# Reading a minibinder's interface with a pentapeptide repeat protein

The starting design is a helical minibinder of 91 residues that lays its second helix across a mostly helical patch of its target, a pentapeptide repeat-containing protein from Paenibacillus.

Target sequence: MNSGYGNSGDGNSGNRNSGDGNSGDGNSGHFNSANYSAGAFCSEEPPFLLFNKPSPISREDFENSNGYWICRRLRLVDNEGKSIEYKAAWATLWESLSNPEKIAVQAIPNFDADVFEVITGIRV

Starting binder: NNYSEEEKEELFEKYKEELEKILERLEEIKEAREKGEIDSDEFIKKLLSVMPEANMVRSKIKKNLDGDEEEELMELFEEVMELIEELRKQQ

The two are predicted to dock like this:
Amino acid sequence: MNSGYGNSGDGNSGNRNSGDGNSGDGNSGHFNSANYSAGAFCSEEPPFLLFNKPSPISREDFENSNGYWICRRLRLVDNEGKSIEYKAAWATLWESLSNPEKIAVQAIPNFDADVFEVITGIRV
Amino acid sequence: NNYSEEEKEELFEKYKEELEKILERLEEIKEAREKGEIDSDEFIKKLLSVMPEANMVRSKIKKNLDGDEEEELMELFEEVMELIEELRKQQ
Repeated sequence: MNSGYGNSGDGNSGNRNSGDGNSGDGNSGHFNSANYSAGAFCSEEPPFLLFNKPSPISREDFENSNGYWICRRLRLVDNEGKSIEYKAAWATLWESLSNPEKIAVQAIPNFDADVFEVITGIRV
Repeated sequence: NNYSEEEKEELFEKYKEELEKILERLEEIKEAREKGEIDSDEFIKKLLSVMPEANMVRSKIKKNLDGDEEEELMELFEEVMELIEELRKQQ
């Protein structure tokens, strides 16, 4: 039995947990009491990672940033409801960006061109 | 989310005023572009300077308000974002 929404597993309190016995939100594991934990018996929220490294800014600050909102425009479904291949969608988005917008994406803290290319297929 | 009704009314008016000031700033940016006072790159840079401010207000609305007050301000926020998107597409 869960208390909250979007849970997968049993005995969770909070939202969007995957696993059992979590208290808090966004956990993927078991018996965690913090948010966004990915293990078991974790009582401390893990570092927010940005480009595979601990982020110098909070999750909230990133989600309010230009880099996040520009990248959030990624479309994986076309106007007819048909799926768009993931890296093709990134290429389409990237081609649509002005130079200042491309600069804003590359200004995301910890930006790593190799990681960016692995994810998006785009070499900057 | 532990704010009294009086405190929520004060926050509502504060966030509404912040969003309205952002709309005024966007109109000024639009006008400057139409008058040729700024070029395309500077125009986008100015829009990008507004976006984090708008998103921060959104975060505060979602955190501190609920019900009809949240809904009303989120509609105003959406107007702000629609205007930014409209202006950005004109590049």

At one end of that helix, the binder's Asp41, Ile44, Lys45 and Leu48 gather around the target's Pro100. In the middle, Met51, Pro52, Asn55 and Ser59 cover the target's Asn64, Asn66 and Trp69. Lys63 forms a salt bridge with target Glu60, as does Arg88, from helix 3, with target Glu101.

All structures and binding effects here are computed predictions, not experimental findings. Each trial modifies the best design so far, called the reference.

## Trial 1: D41H

Here's the takeaway for D41H: predicted binding deteriorates sharply. Asp41 rests against the target's Pro100. Replacing this small acid with a ring leaves no reliable bound pose, a loss which that contact alone does not explain.

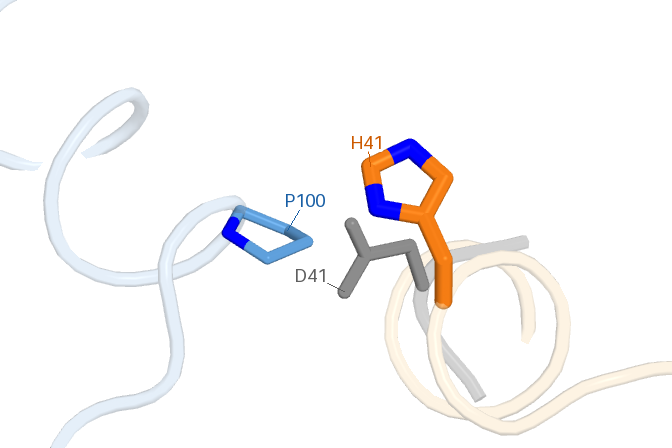
D41H beside Pro100, with the old side chain gray, the new one orange and the target blue. Throughout, dashed lines are the polar contacts of just the one model drawn; the text follows the consensus of the predictions, so the two can differ.

## Trial 2: L48G

The L48G variant is predicted to bind far more weakly than the reference. Leu48 touches the target's Asn66, Pro100 and Glu101, with a backbone hydrogen bond to Asn66. Glycine removes the side chain and tends to loosen helices, either of which could explain why docking becomes uncertain.

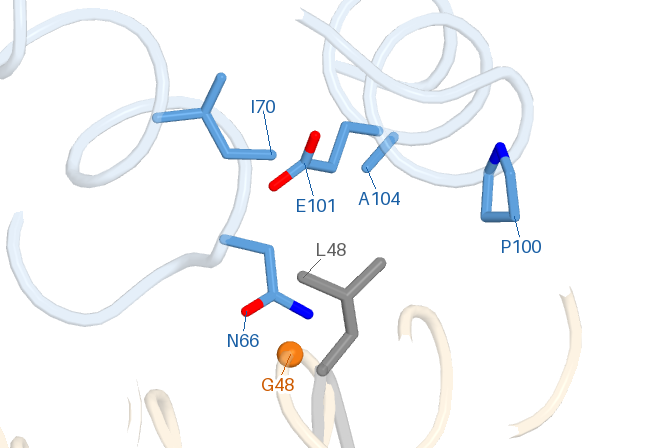
L48G overlaid on the reference pose, near target Asn66, Pro100 and Glu101.

## Trial 3: I44Y+N55Y

If I44Y+N55Y is made, binding is likely to be much poorer. Ile44 meets the target's Pro100 and Glu101, and Asn55 its Asn64 and Trp69. The variant cannot be placed confidently, perhaps because one or both tyrosines crowd the interface.

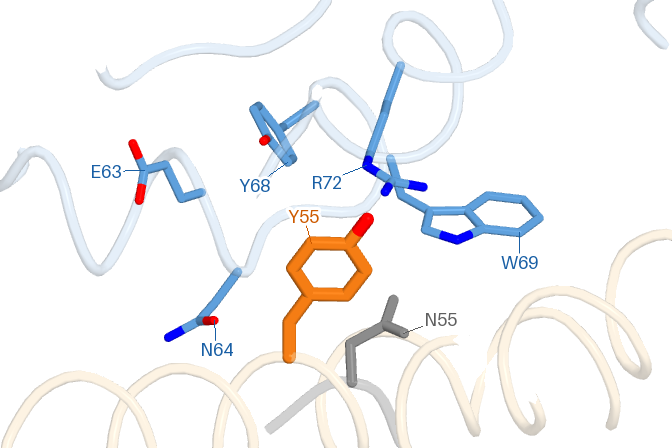
N55Y near target Asn64, Tyr68 and Trp69.

## Trial 4: L48A+Q91R

L48A+Q91R renders the binder far less potent in the prediction. Gln91, at the binder's tip, has no lasting target contact, so suspicion for the lost pose falls on position 48. Alanine suits helices, hinting that leucine's bulk is what both it and glycine lack.

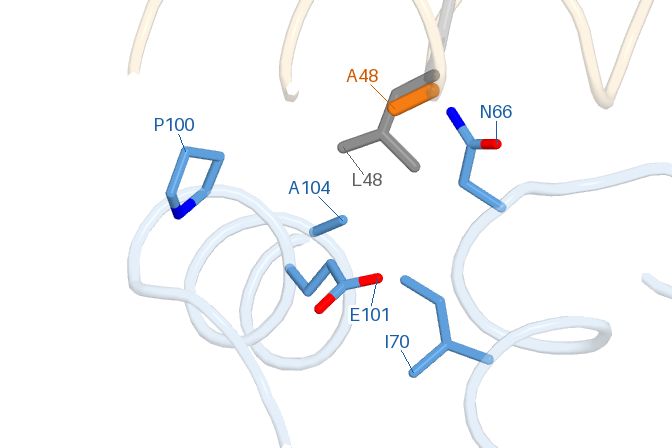
L48A overlaid on the reference pose, near target Asn66, Pro100 and Glu101.

## Trial 5: I44E+S59D

Note that I44E+S59D is expected to weaken the complex greatly. Ile44 lies against the target's Glu101, and Ser59 hydrogen-bonds to its Asn64. No dependable pose emerges, possibly because the new acids are repelled by target Glu101 and Glu60.

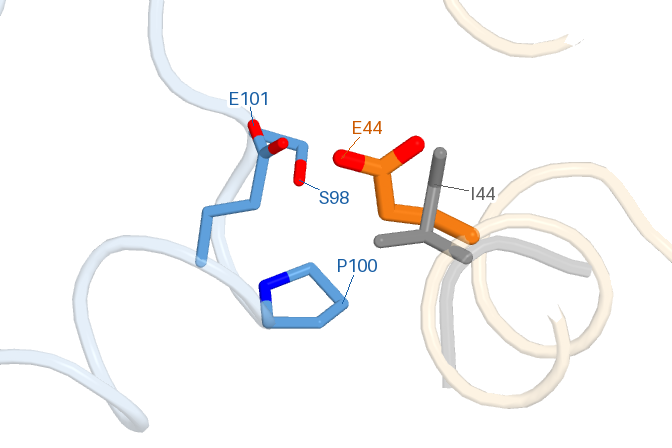
I44E overlaid on the reference pose, near target Ser98, Pro100 and Glu101.

## Trial 6: K63R+F77W

With K63R+F77W, predicted affinity improves. Arg63 keeps the salt bridge to target Glu60, which the binder's Ser59 now touches and hydrogen-bonds. Trp77, on helix 3, makes no consistent target contact here. Arginine's broad charged group may hold Glu60 better, but the two effects cannot be separated. Both substitutions enter the reference.

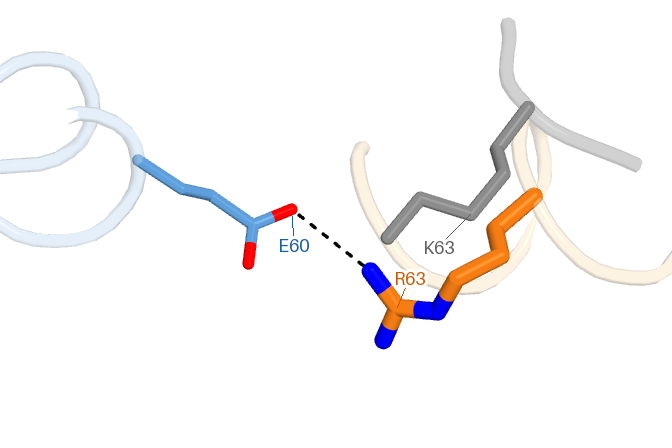
K63R beside target Glu60.

## Trial 7: R63H

The takeaway for R63H is that modelled binding deteriorates badly. Histidine is shorter than arginine and mostly neutral, so it probably cannot sustain the salt bridge to target Glu60. The binder's placement becomes uncertain.

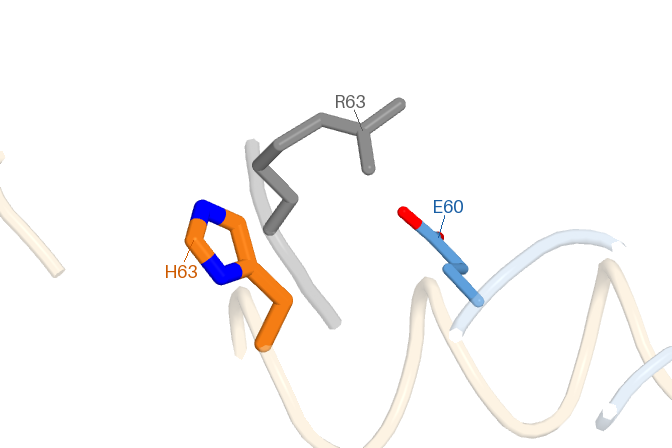
R63H beside target Glu60.

## Trial 8: P52I+N55D

The P52I+N55D variant is computed to be a much weaker binder than the reference. Pro52 leans on the target's Asn66, and Asn55 on its Asn64 and Trp69. Added branching or a partly buried charge could disturb this region, but there is no trustworthy pose to inspect.

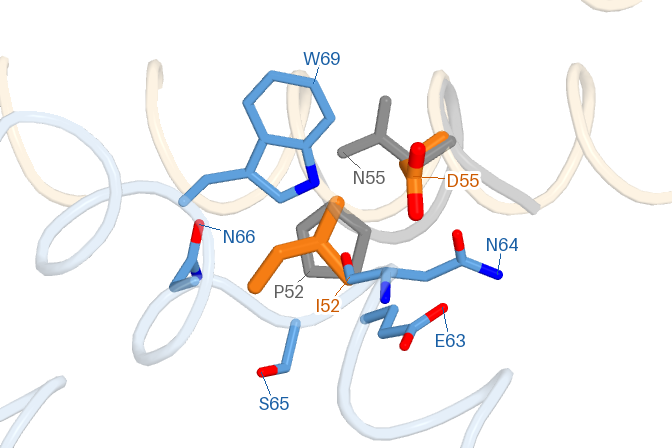
P52I+N55D overlaid on the reference pose, near target Asn64, Asn66 and Trp69.

## Trial 9: N55E+R88Q

If N55E+R88Q is made, binding is likely to be far poorer. An acid again replaces Asn55 beside target Asn64 and Trp69, and no clear pose results. Neutralizing Arg88 should ease repulsion from target Arg73, but any such relief appears insufficient.

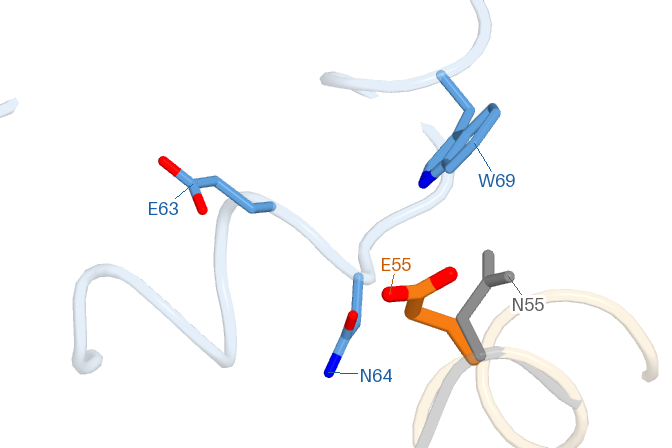
N55E overlaid on the reference pose, near target Glu63, Asn64 and Trp69.

## Trial 10: K45R+P52N

K45R+P52N renders the modelled binder less potent. Arg45 touches target Pro100 as lysine did, but Asn52 only grazes the target's Asn64, Ser65 and Asn66. The binder's Ser59 loses its packing against target Glu60 and its hydrogen bond to Asn64. These losses may outweigh Met51 reaching target Asn66 and Arg88 regaining its salt bridge to target Glu101.

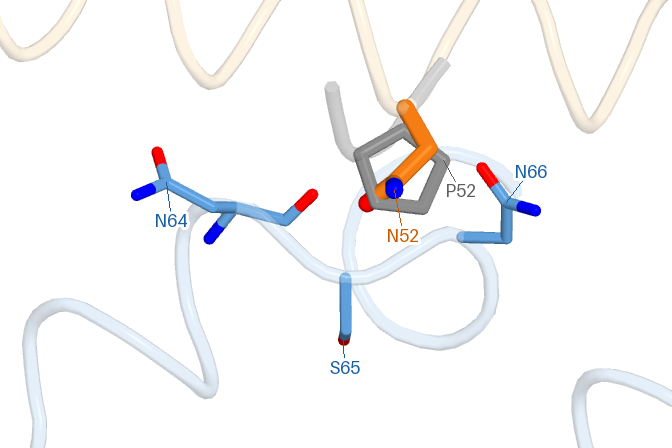
P52N near target Asn64, Ser65 and Asn66.

## Trial 11: N55R+R63F

N55R+R63F is expected to weaken the complex severely. Phenylalanine cannot form a salt bridge with target Glu60, and arginine may be too long for Asn55's place beside target Trp69. Either could account for the unresolved docking.

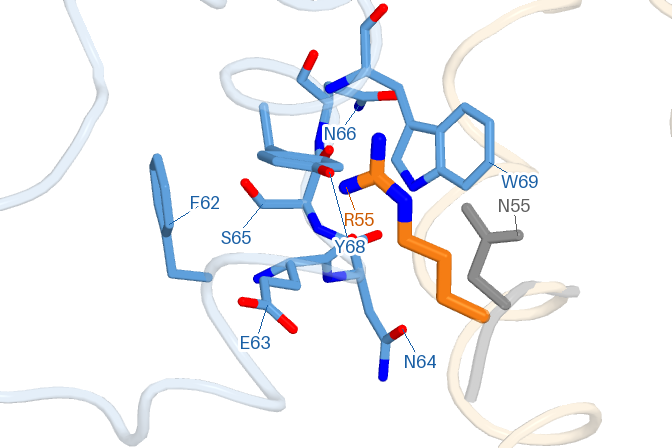
N55R overlaid on the reference pose, near target Asn64, Tyr68 and Trp69.

## Trial 12: D41Q+N55M

For D41Q+N55M, predicted affinity worsens steeply. The binder loses its acid beside target Pro100 and its compact amide beside target Asn64 and Trp69. Both replacements are longer and may fit poorly, though no convincing pose is available to check.

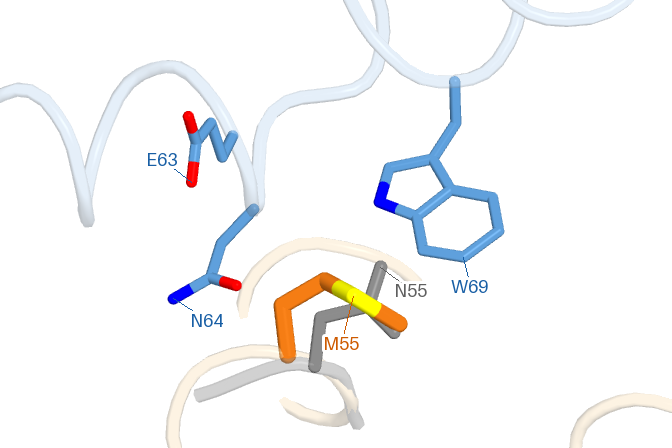
N55M overlaid on the reference pose, near target Glu63, Asn64 and Trp69.

## Trial 13: P52Y

Here's the takeaway for P52Y: predicted binding improves. Where proline touched target Asn66, tyrosine lies against Asn64. The binder's Leu48, Met51 and Met56 gain contacts with the target's Ile70, Asn66 and Asn64, respectively. Meanwhile Asn55 and Ser59 let go of target Asn64, and Ser59 stops packing against target Glu60.

Proline strains a helix, but its replacements in trials 8 and 10 fared poorly, albeit alongside other substitutions, so the aromatic side chain may matter too. P52Y joins the reference.

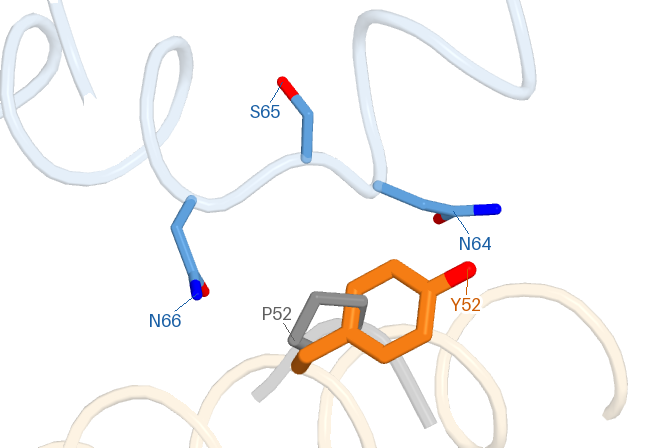
P52Y near target Asn64, Ser65 and Asn66.

## Trial 14: D41A+Y52F

The D41A+Y52F variant is predicted to bind far more weakly than the reference. It sheds the carboxylate beside target Pro100 and the hydroxyl of the ring beside target Asn64, and has no well-defined pose. Trial 1 makes losing Asp41 a plausible cause, without excluding the hydroxyl.

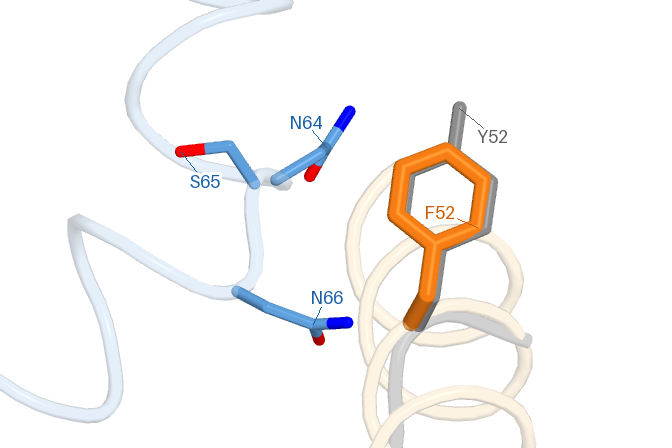
Y52F overlaid on the reference pose, near target Asn64, Ser65 and Asn66.

## Trial 15: I44V+N55H

If I44V+N55H is made, binding is likely to be much poorer. Val44 retains target Pro100 and Glu101 and adds Ser98, while His55 reaches target Asn64 and hydrogen-bonds to Trp69. However, the binder's Arg58, Trp77 and Met81, which by now surround Trp69 in the reference, all lose touch with it. That enclosure seems worth more than the local gains.

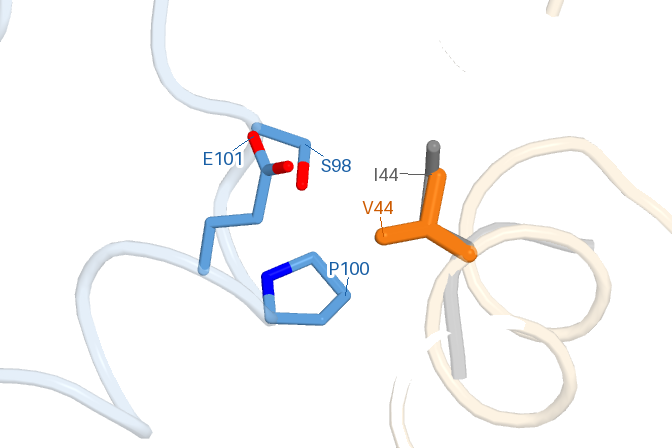
I44V near target Ser98, Pro100 and Glu101.

## Trial 16: R58L

R58L renders the binder far less potent in the prediction. Arg58 lies against target Trp69, and with leucine the binder finds no assured placement. An aromatic ring can attract a positive side chain, so both arginine's reach and its charge may count.

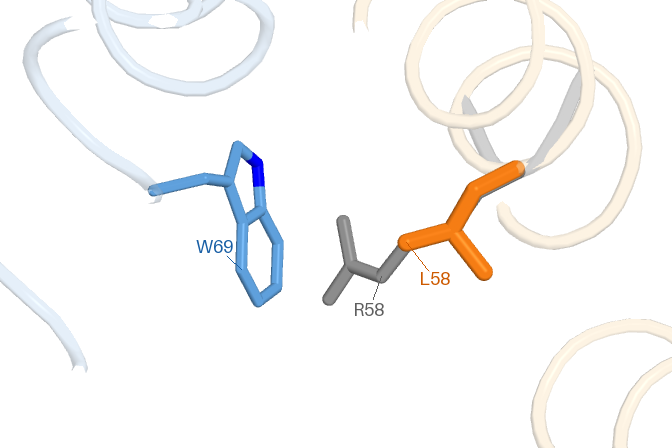
R58L overlaid on the reference pose, beside target Trp69.

## Trial 17: R88Q

Note that R88Q is expected to weaken the complex. Glutamine removes a like charge near target Arg73 and hydrogen-bonds to both Arg73 and Glu101, while Tyr52 gains a backbone hydrogen bond to target Asn66. But the salt bridge to Glu101 disappears, and one between the binder's Glu85 and Arg73 becomes simple packing. The charge pairs appear more valuable.

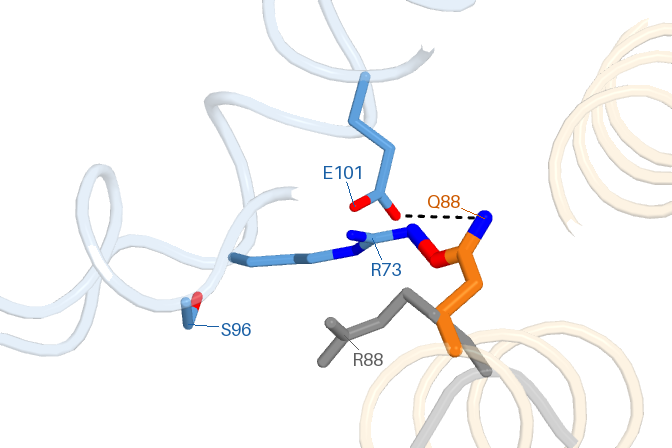
R88Q near target Arg73, Ser96 and Glu101.

## Trial 18: K45T+M56V

With K45T+M56V, computed affinity improves. Thr45 only brushes target Pro100, where lysine packed, and Val56 keeps methionine's contact with target Asn64. Asn55 returns to Asn64, and Ser59 recovers both its hydrogen bond there and its packing against target Glu60. Shorter side chains may let the helix settle, though neither substitution is tested alone. Both are carried forward.

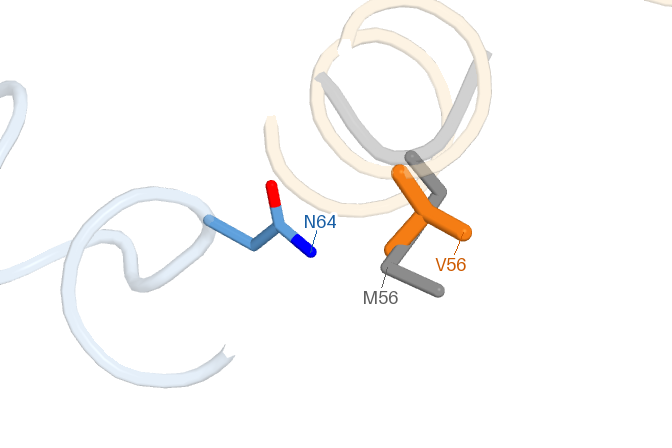
M56V beside target Asn64.

## Trial 19: K35A+I44M

The takeaway for K35A+I44M is that predicted binding holds roughly steady. Position 35, on helix 1, has no persistent target contact either way. Met44 loses target Ser98 but still covers Pro100 and Glu101, suggesting that a flexible hydrophobic residue can stand in for isoleucine. The reference is unchanged.

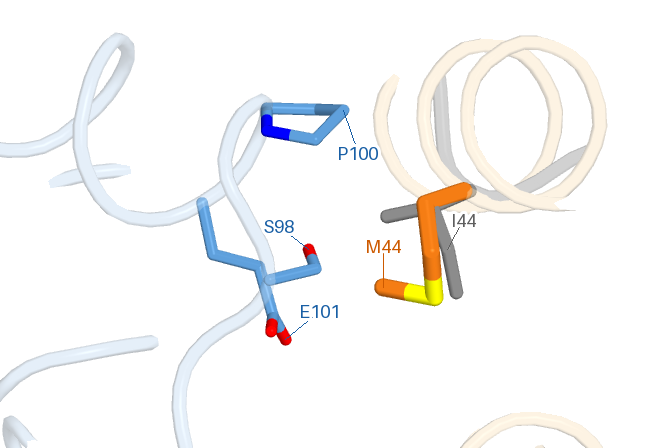
I44M near target Ser98, Pro100 and Glu101.

## What this target wants from a binder

The best design comes from trial 18, carries K45T+P52Y+M56V+K63R+F77W, and is predicted to bind far better than the start, with a confidently modelled interface.

Final binder: NNYSEEEKEELFEKYKEELEKILERLEEIKEAREKGEIDSDEFITKLLSVMYEANVVRSKIKRNLDGDEEEELMELWEEVMELIEELRKQQ

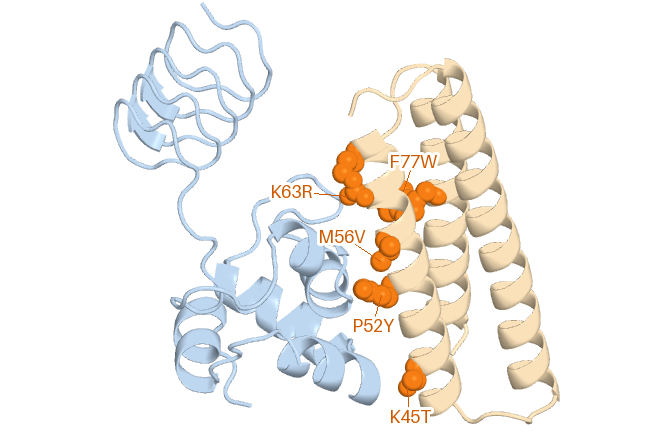
The final complex, with the target pale blue, the binder pale orange and side chains that differ from the start as orange spheres.

Around the target's Pro100, the predictions favor substantial aliphatic side chains on the binder, namely Leu48 and isoleucine or methionine at 44, with Asp41 retained. Target Trp69 is best enclosed by Met51, Asn55, Arg58, Trp77 and Met81. At target Asn64, the favored combination is Tyr52, the small neutral Asn55, Val56 and a hydrogen bond from Ser59. Positive residues complete the interface, with Arg63 pairing with target Glu60 and Arg88 with target Glu101.

The predictions argue against shrinking Leu48, replacing Asp41, or removing the charge at binder positions 58, 63 or 88. Every replacement of Asn55 also fares badly, though always alongside another substitution. A new hydrogen bond looks like a poor trade when it costs the salt bridges or the packing around the target's Trp69.